# Side-chain recognition at the surface of an NTF2 family protein

The target is a nuclear transport factor 2 (NTF2) family protein from Thalassobaculum sp., and the sequence shown may be one domain of it.

Target sequence: MSGDHDYRWIAEAYVSAFNGRDLERLAALFTETVSLRDWSLDVHGREAVLQANRDMFAATESIEASILKSVVEDRTVVLELVIVVNRTERLAVVDVLEFDASGRLLAIRAYKS

Starting binder, a 74-residue minibinder: RRRRRRRRRVEFNVFIVLIFLFVKRNGLGGALIRALRRGDRETLEEIRAQLASTFTPDAIDDFFDYAEEEVREQ

The target's site has two parts: a loop from D38 to L41 leading into strand residues D42 and V43, and a helical face carrying Q51, A52, D55, M56, A58 and A59, followed by T60. The binder meets it with helix 1 and with the turn between helices 3 and 4. All structures and binding effects described here are calculated, and experiments would be needed to confirm them.

## Step 1: V14P

V14P, in binder helix 1, gives a predicted loss against the starting design. Valine rests against target M56 and A59, whereas proline only grazes target A59 and T60. Proline also lacks the amide hydrogen that a helix uses for bonding, so local distortion may contribute. Valine stays.

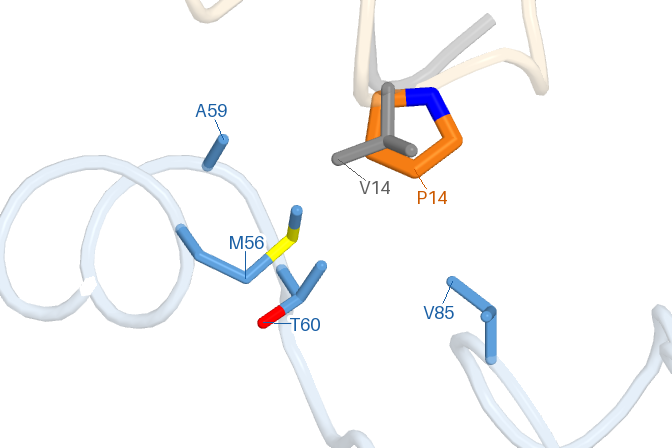
V14P near target M56, A59, T60 and V85, with the old side chain gray, the new one orange and target residues blue. Dashes in these pictures mark polar contacts in a single prediction; the text counts only contacts that most of the models share.

## Step 2: L18Y and T54K

With L18Y in helix 1 and T54K in helix 3, predicted binding is greatly reduced. Leucine had lain against target D55 and M56, and threonine had shared a backbone hydrogen bond with target D42. The variant cannot be placed reliably on the target. Either larger side chain might crowd the interface, and neither is kept.

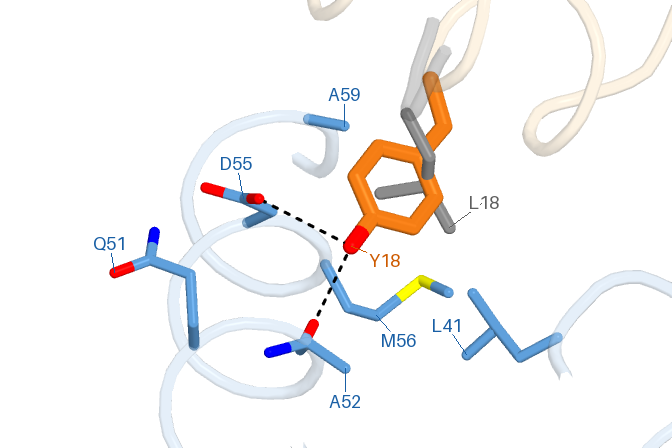
L18Y with target L41, Q51, A52, D55, M56 and A59.

## Step 3: L18A and L21Y

L18A and L21Y, both in helix 1, are strongly disfavored by the calculation. Alanine loses leucine's contact with target M56 and only brushes D55 and A59. Tyrosine leaves target D55 for A58 and A59, hydrogen bonding to the A58 backbone. Binder V14 and T54 gain contacts, while F15 loses target S40. This suggests a shifted fit that the new hydrogen bond cannot repay. Both leucines remain.

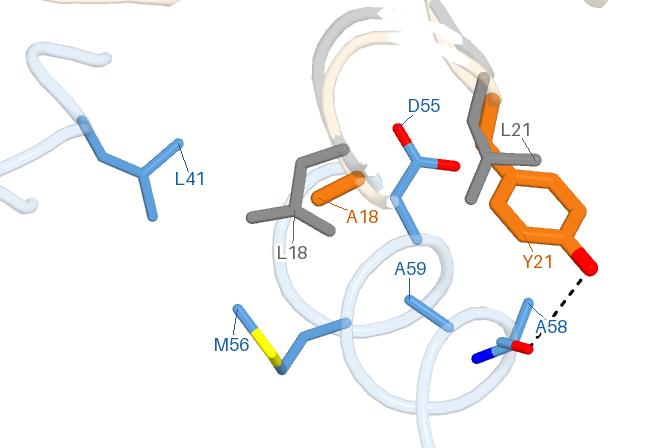
L18A and L21Y with target L41, D55, M56, A58 and A59.

## Step 4: F55T

F55T, in the loop after binder helix 3, produces a large predicted loss. Phenylalanine sits against target L41, but with threonine no dependable bound arrangement emerges. A short, polar side chain probably cannot cover the leucine as the ring does. Phenylalanine is retained.

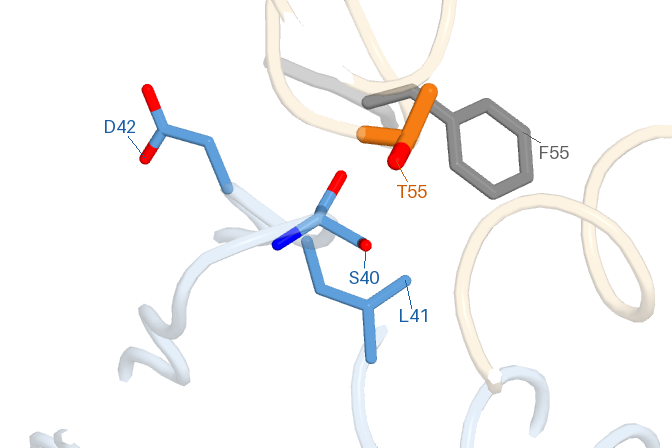
F55T, laid onto the earlier design's pose, with target S40, L41 and D42.

## Step 5: K24E

After K24E in helix 1, predicted binding is essentially unchanged. Neither lysine nor glutamate makes a lasting target contact, which probably explains why reversing the charge matters so little. The starting design remains the best design so far.

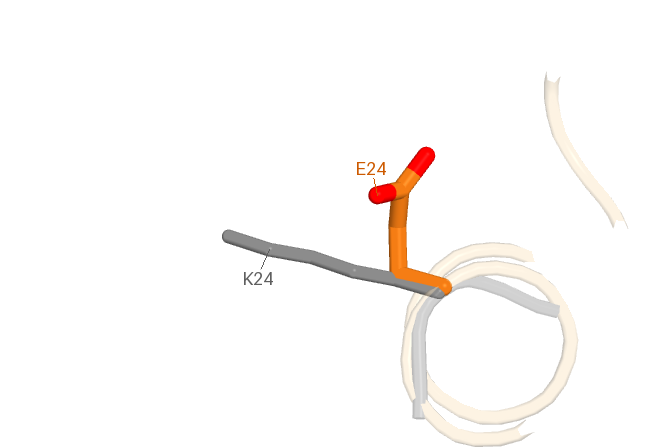
K24E, with no target residue close enough to be drawn.

## Step 6: F15Y and T54A

F15Y in helix 1 and T54A in helix 3 together give a predicted gain. Tyrosine preserves phenylalanine's contacts with target W39, S40 and M56, adds D38 and L41, and hydrogen bonds to D38. Its hydroxyl suits a spot where nonpolar surface borders a carboxylate. Alanine keeps the backbone hydrogen bond to target D42, which needs no particular side-chain group.

The new contacts point toward tyrosine, but the changes are not tested separately. Both are carried forward in the best design so far, where binder L18 also reaches target L41.

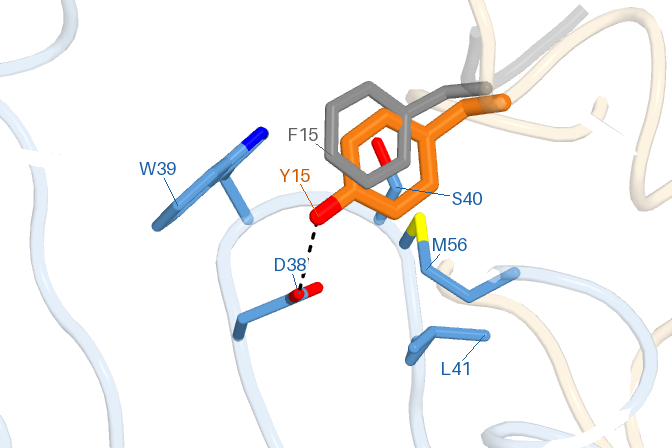
F15Y with target D38, W39, S40, L41 and M56.

## Step 7: R25Y

The predicted effect of R25Y, in helix 1, is strongly negative. Arginine lies against target Q51 and forms a salt bridge with D55, while tyrosine hardly reaches either. Losing the charge pair is the likely cause, since a neutral ring cannot complement aspartate in the same way. Arginine stays.

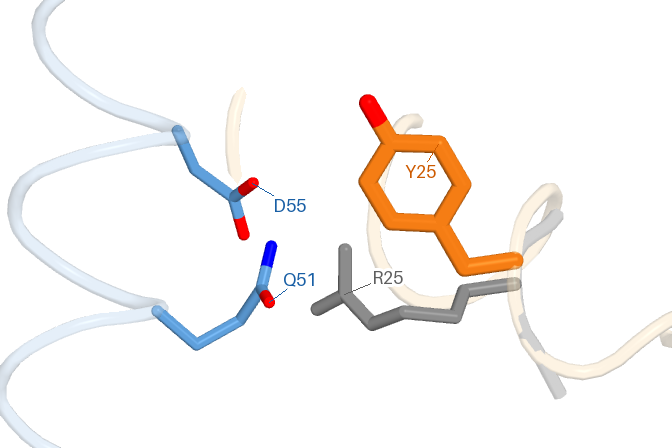
R25Y with target Q51 and D55.

## Step 8: V14L and R25E

Combining V14L and R25E in helix 1 brings a large predicted loss. Leucine meets target T60 instead of M56 and A59, and glutamate replaces the salt bridge with a negative charge close to target D55. Binder Y15 also loses target M56, and binder L18 loses target L41. Repulsion is a plausible cause, though leucine may share the responsibility. Both changes are dropped.

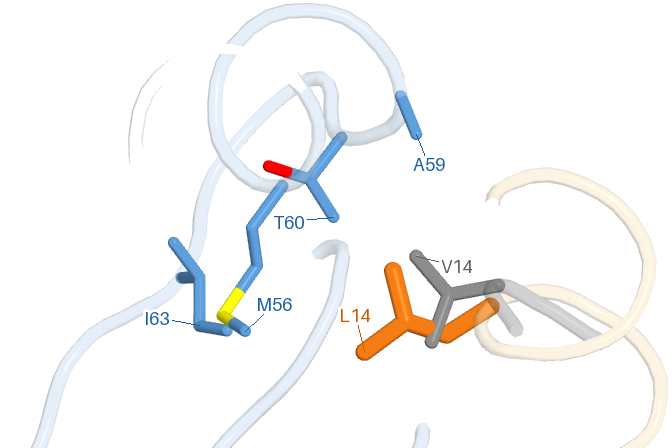
V14L with target M56, A59, T60 and I63.

## Step 9: Y15H and L21A

Predicted binding is reduced by Y15H and L21A, both in helix 1. Histidine touches and hydrogen bonds to target S40, giving up tyrosine's bond to D38 and its wider contacts. Alanine scarcely reaches target D55, where leucine had rested, and binder V14 loses target M56 and A59. The smaller side chains appear to leave the site less well covered, and neither is adopted.

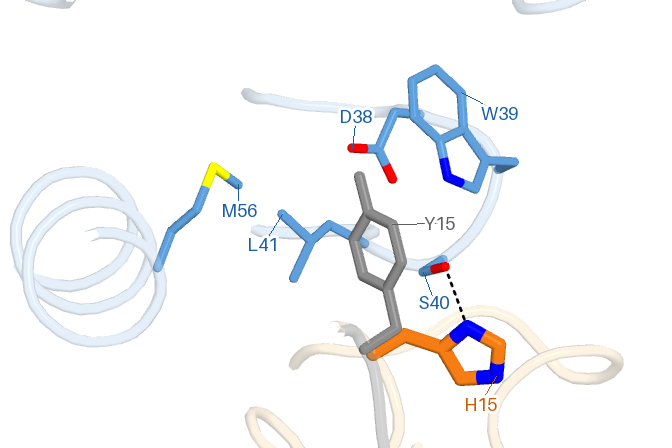
Y15H with target D38, W39, S40, L41 and M56.

## Step 10: F55W

The loop change F55W is disfavored by the calculation. Tryptophan keeps phenylalanine's contact with target L41 and adds S40, but binder L18 no longer reaches L41. The double ring may be too bulky for the neighboring side chains to settle well. Phenylalanine remains.

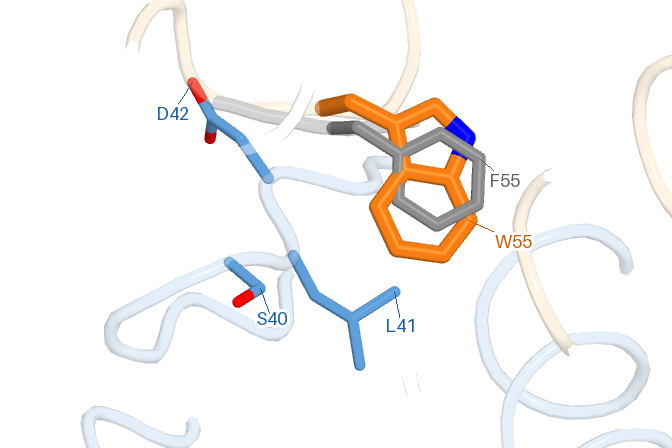
F55W with target S40, L41 and D42.

## Step 11: S53K

S53K, in helix 3, has no clear predicted effect. Serine and lysine alike only skim target D42 and V43. Although lysine could in principle pair with the aspartate, no salt bridge appears. The change is not carried forward.

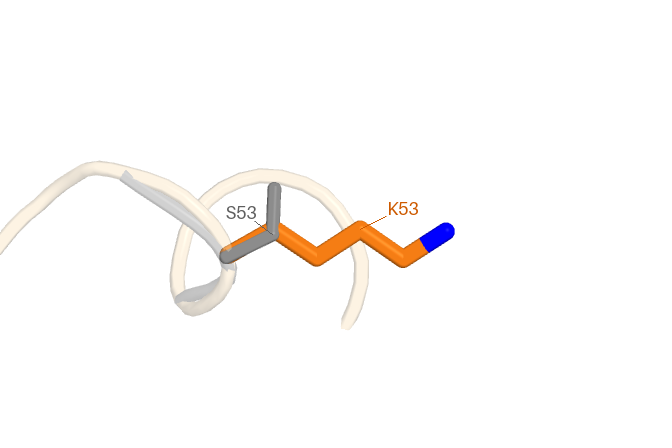
S53K, with no target residue near enough to be shown.

## Step 12: G29M

G29M, in helix 2, leaves predicted binding about where it was. Neither residue engages the target steadily, so the added nonpolar surface seems to have no partner there. Binder V14 picks up target T60 without evident benefit, and glycine stays.

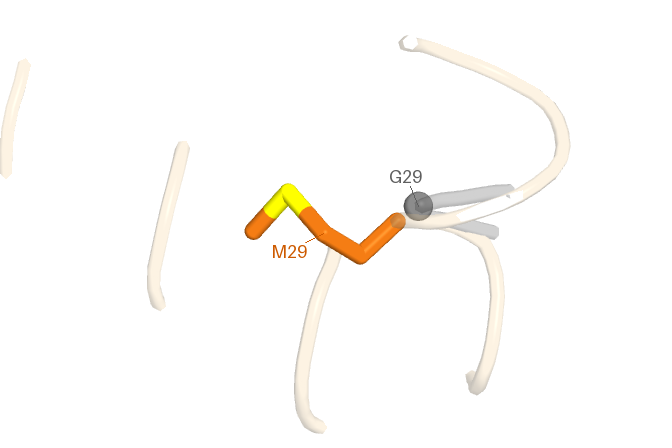
G29M, with no target residue within drawing range.

## Step 13: F55L

With F55L in the loop, predicted binding is sharply reduced. Leucine makes only glancing contact with target S40, L41 and D42, in place of the ring's steady contact with L41. Binder L18 loses target L41 too, although V14 gains target T60. Nonpolar character alone seems insufficient without the ring's reach and flat face. The change is discarded.

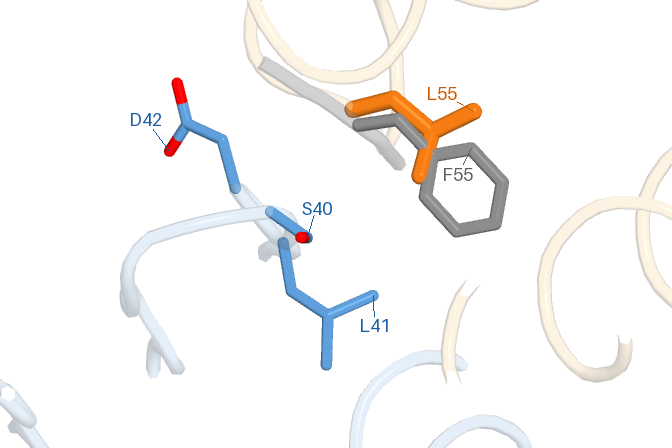
F55L with target S40, L41 and D42.

## Step 14: L21E and R25F

The helix 1 pair L21E and R25F has a strongly negative predicted effect. Both original residues contact target D55, and the variant has no trustworthy placement. Glutamate could repel that aspartate, while phenylalanine cannot supply arginine's salt bridge. Their separate effects are unknown, and both original residues stay.

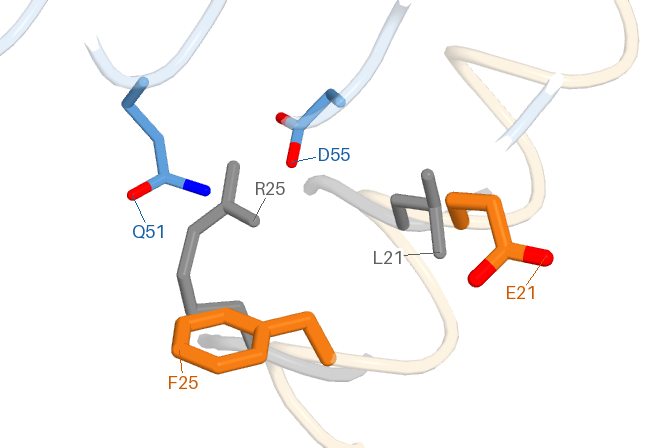
L21E and R25F with target Q51 and D55.

## Step 15: F55Y

For F55Y in the loop, predicted binding is roughly unchanged. Tyrosine contacts target L41 as phenylalanine does, consistent with a preference for a single six-membered ring. Binder L18 loses target L41, and binder T56 loses its hydrogen bond to the target W39 backbone. The contacts do not explain why these losses cost so little. Phenylalanine is kept.

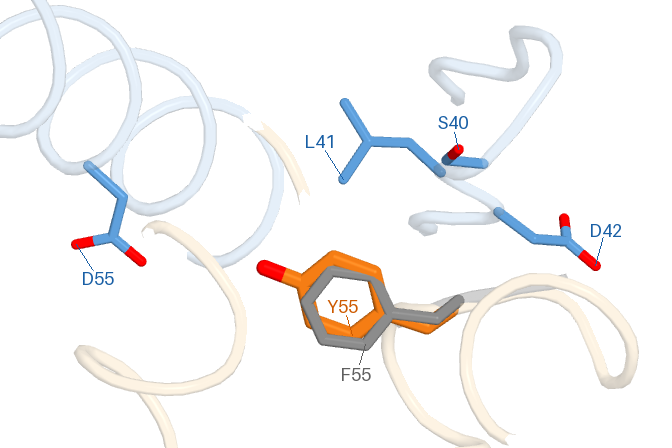
F55Y with target S40, L41, D42 and D55.

## Step 16: F55G

F55G, at the same loop position, is heavily disfavored by the calculation. The side chain that covered target L41 is gone, and the binder finds no convincing position. Glycine may also loosen the loop between binder residues that hydrogen bond to the target backbone. The ring stays.

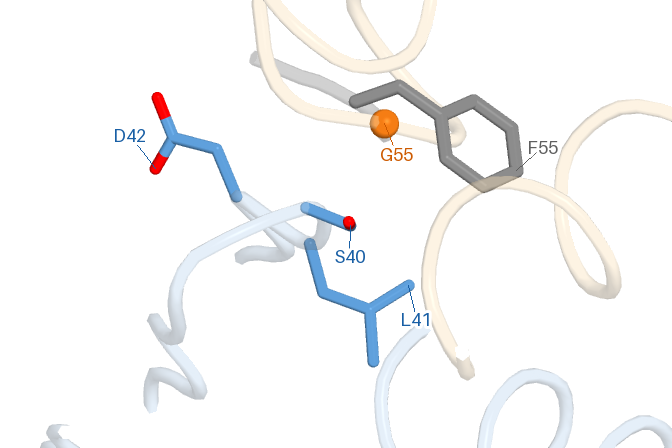
F55G, superimposed on the earlier design's pose, with target S40, L41 and D42.

## Step 17: L18N and A54L

L18N in helix 1 and A54L in helix 3 lead to a large predicted loss. Leucine had contacted target L41, D55 and M56, and alanine had bonded through its backbone to target D42. How the variant sits is uncertain. A polar amide may suit the largely nonpolar patch poorly, or the added bulk at binder position 54 may obstruct backbone pairing. Neither change is retained.

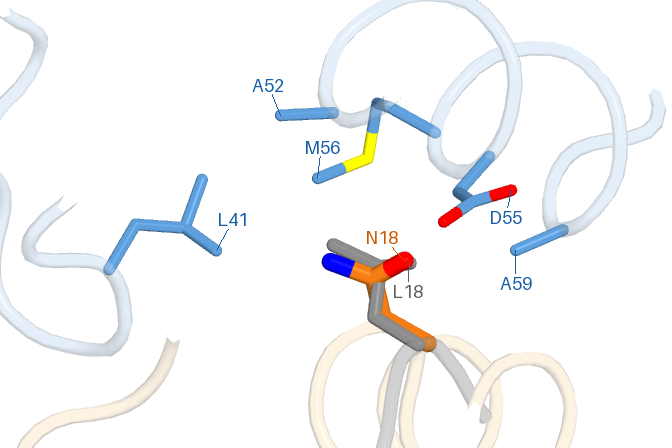
L18N with target L41, A52, D55, M56 and A59.

## Step 18: V14P and R38A

With V14P in helix 1 and R38A in helix 2, the predicted effect is negative. Proline keeps valine's contact with target M56 but exchanges A59 for T60. Binder position 38 has no steady target contact before or after. Proline is the likelier cause, given its predicted loss alone in step 1, perhaps again through helix distortion. Both changes are dropped.

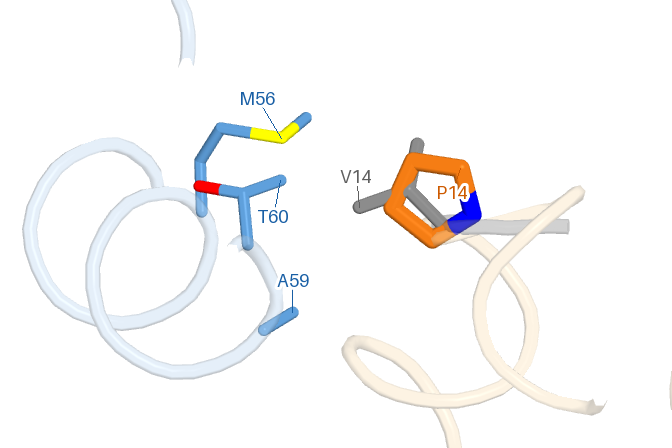
V14P with target M56, A59 and T60.

## Step 19: L18M

With L18M in helix 1, predicted binding is improved. Methionine keeps leucine's contacts with target L41, D55 and M56 and extends to A52, while binder V14 gains target T60. The longer, unbranched side chain probably fits further between the target's loop and helix while remaining nonpolar. This change is kept.

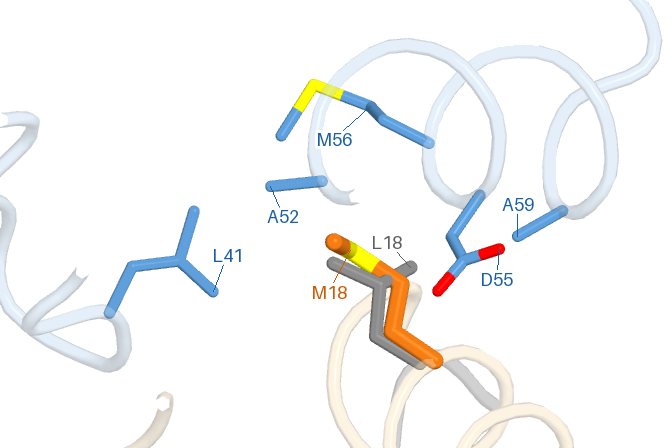
L18M with target L41, A52, D55, M56 and A59.

## The resulting design

The best design overall carries F15Y, L18M and T54A. Its predicted binding is improved over the start, and its interface is modelled with confidence.

Final sequence: RRRRRRRRRVEFNVYIVMIFLFVKRNGLGGALIRALRRGDRETLEEIRAQLASAFTPDAIDDFFDYAEEEVREQ

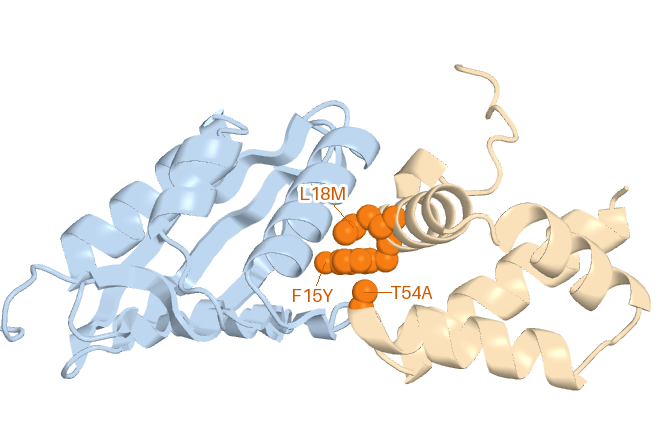
The whole final complex, with the target pale blue, the binder pale orange and side chains that differ from the start as orange spheres.

## What this target wants from a binder

Along binder helix 1, the predictions favor tyrosine at 15, covering the target loop and bonding to D38, and flexible, nonpolar methionine at 18, between target L41 and M56. Arginine at 25 supplies the positive partner for target D55. Binder V14, V17 and L21 add nonpolar contacts along the target helix and adjoining T60.

At the binder's turn, the predictions favor phenylalanine at 55 against target L41, with tyrosine roughly equivalent. Binder A54 and T56 pair with the backbone of target D42 and S40. Position 54 probably does best with a small side chain, although its replacements all come with other changes.

The calculations advise against proline at binder position 14, loss of the positive charge at 25, and tryptophan or the nonaromatic residues tried at 55. Tyrosine, alanine and asparagine at 18 also deserve caution, though each appears only in a disfavored pair. The changes tried at 24, 29 and 53, which have little or no target contact, make no clear predicted difference.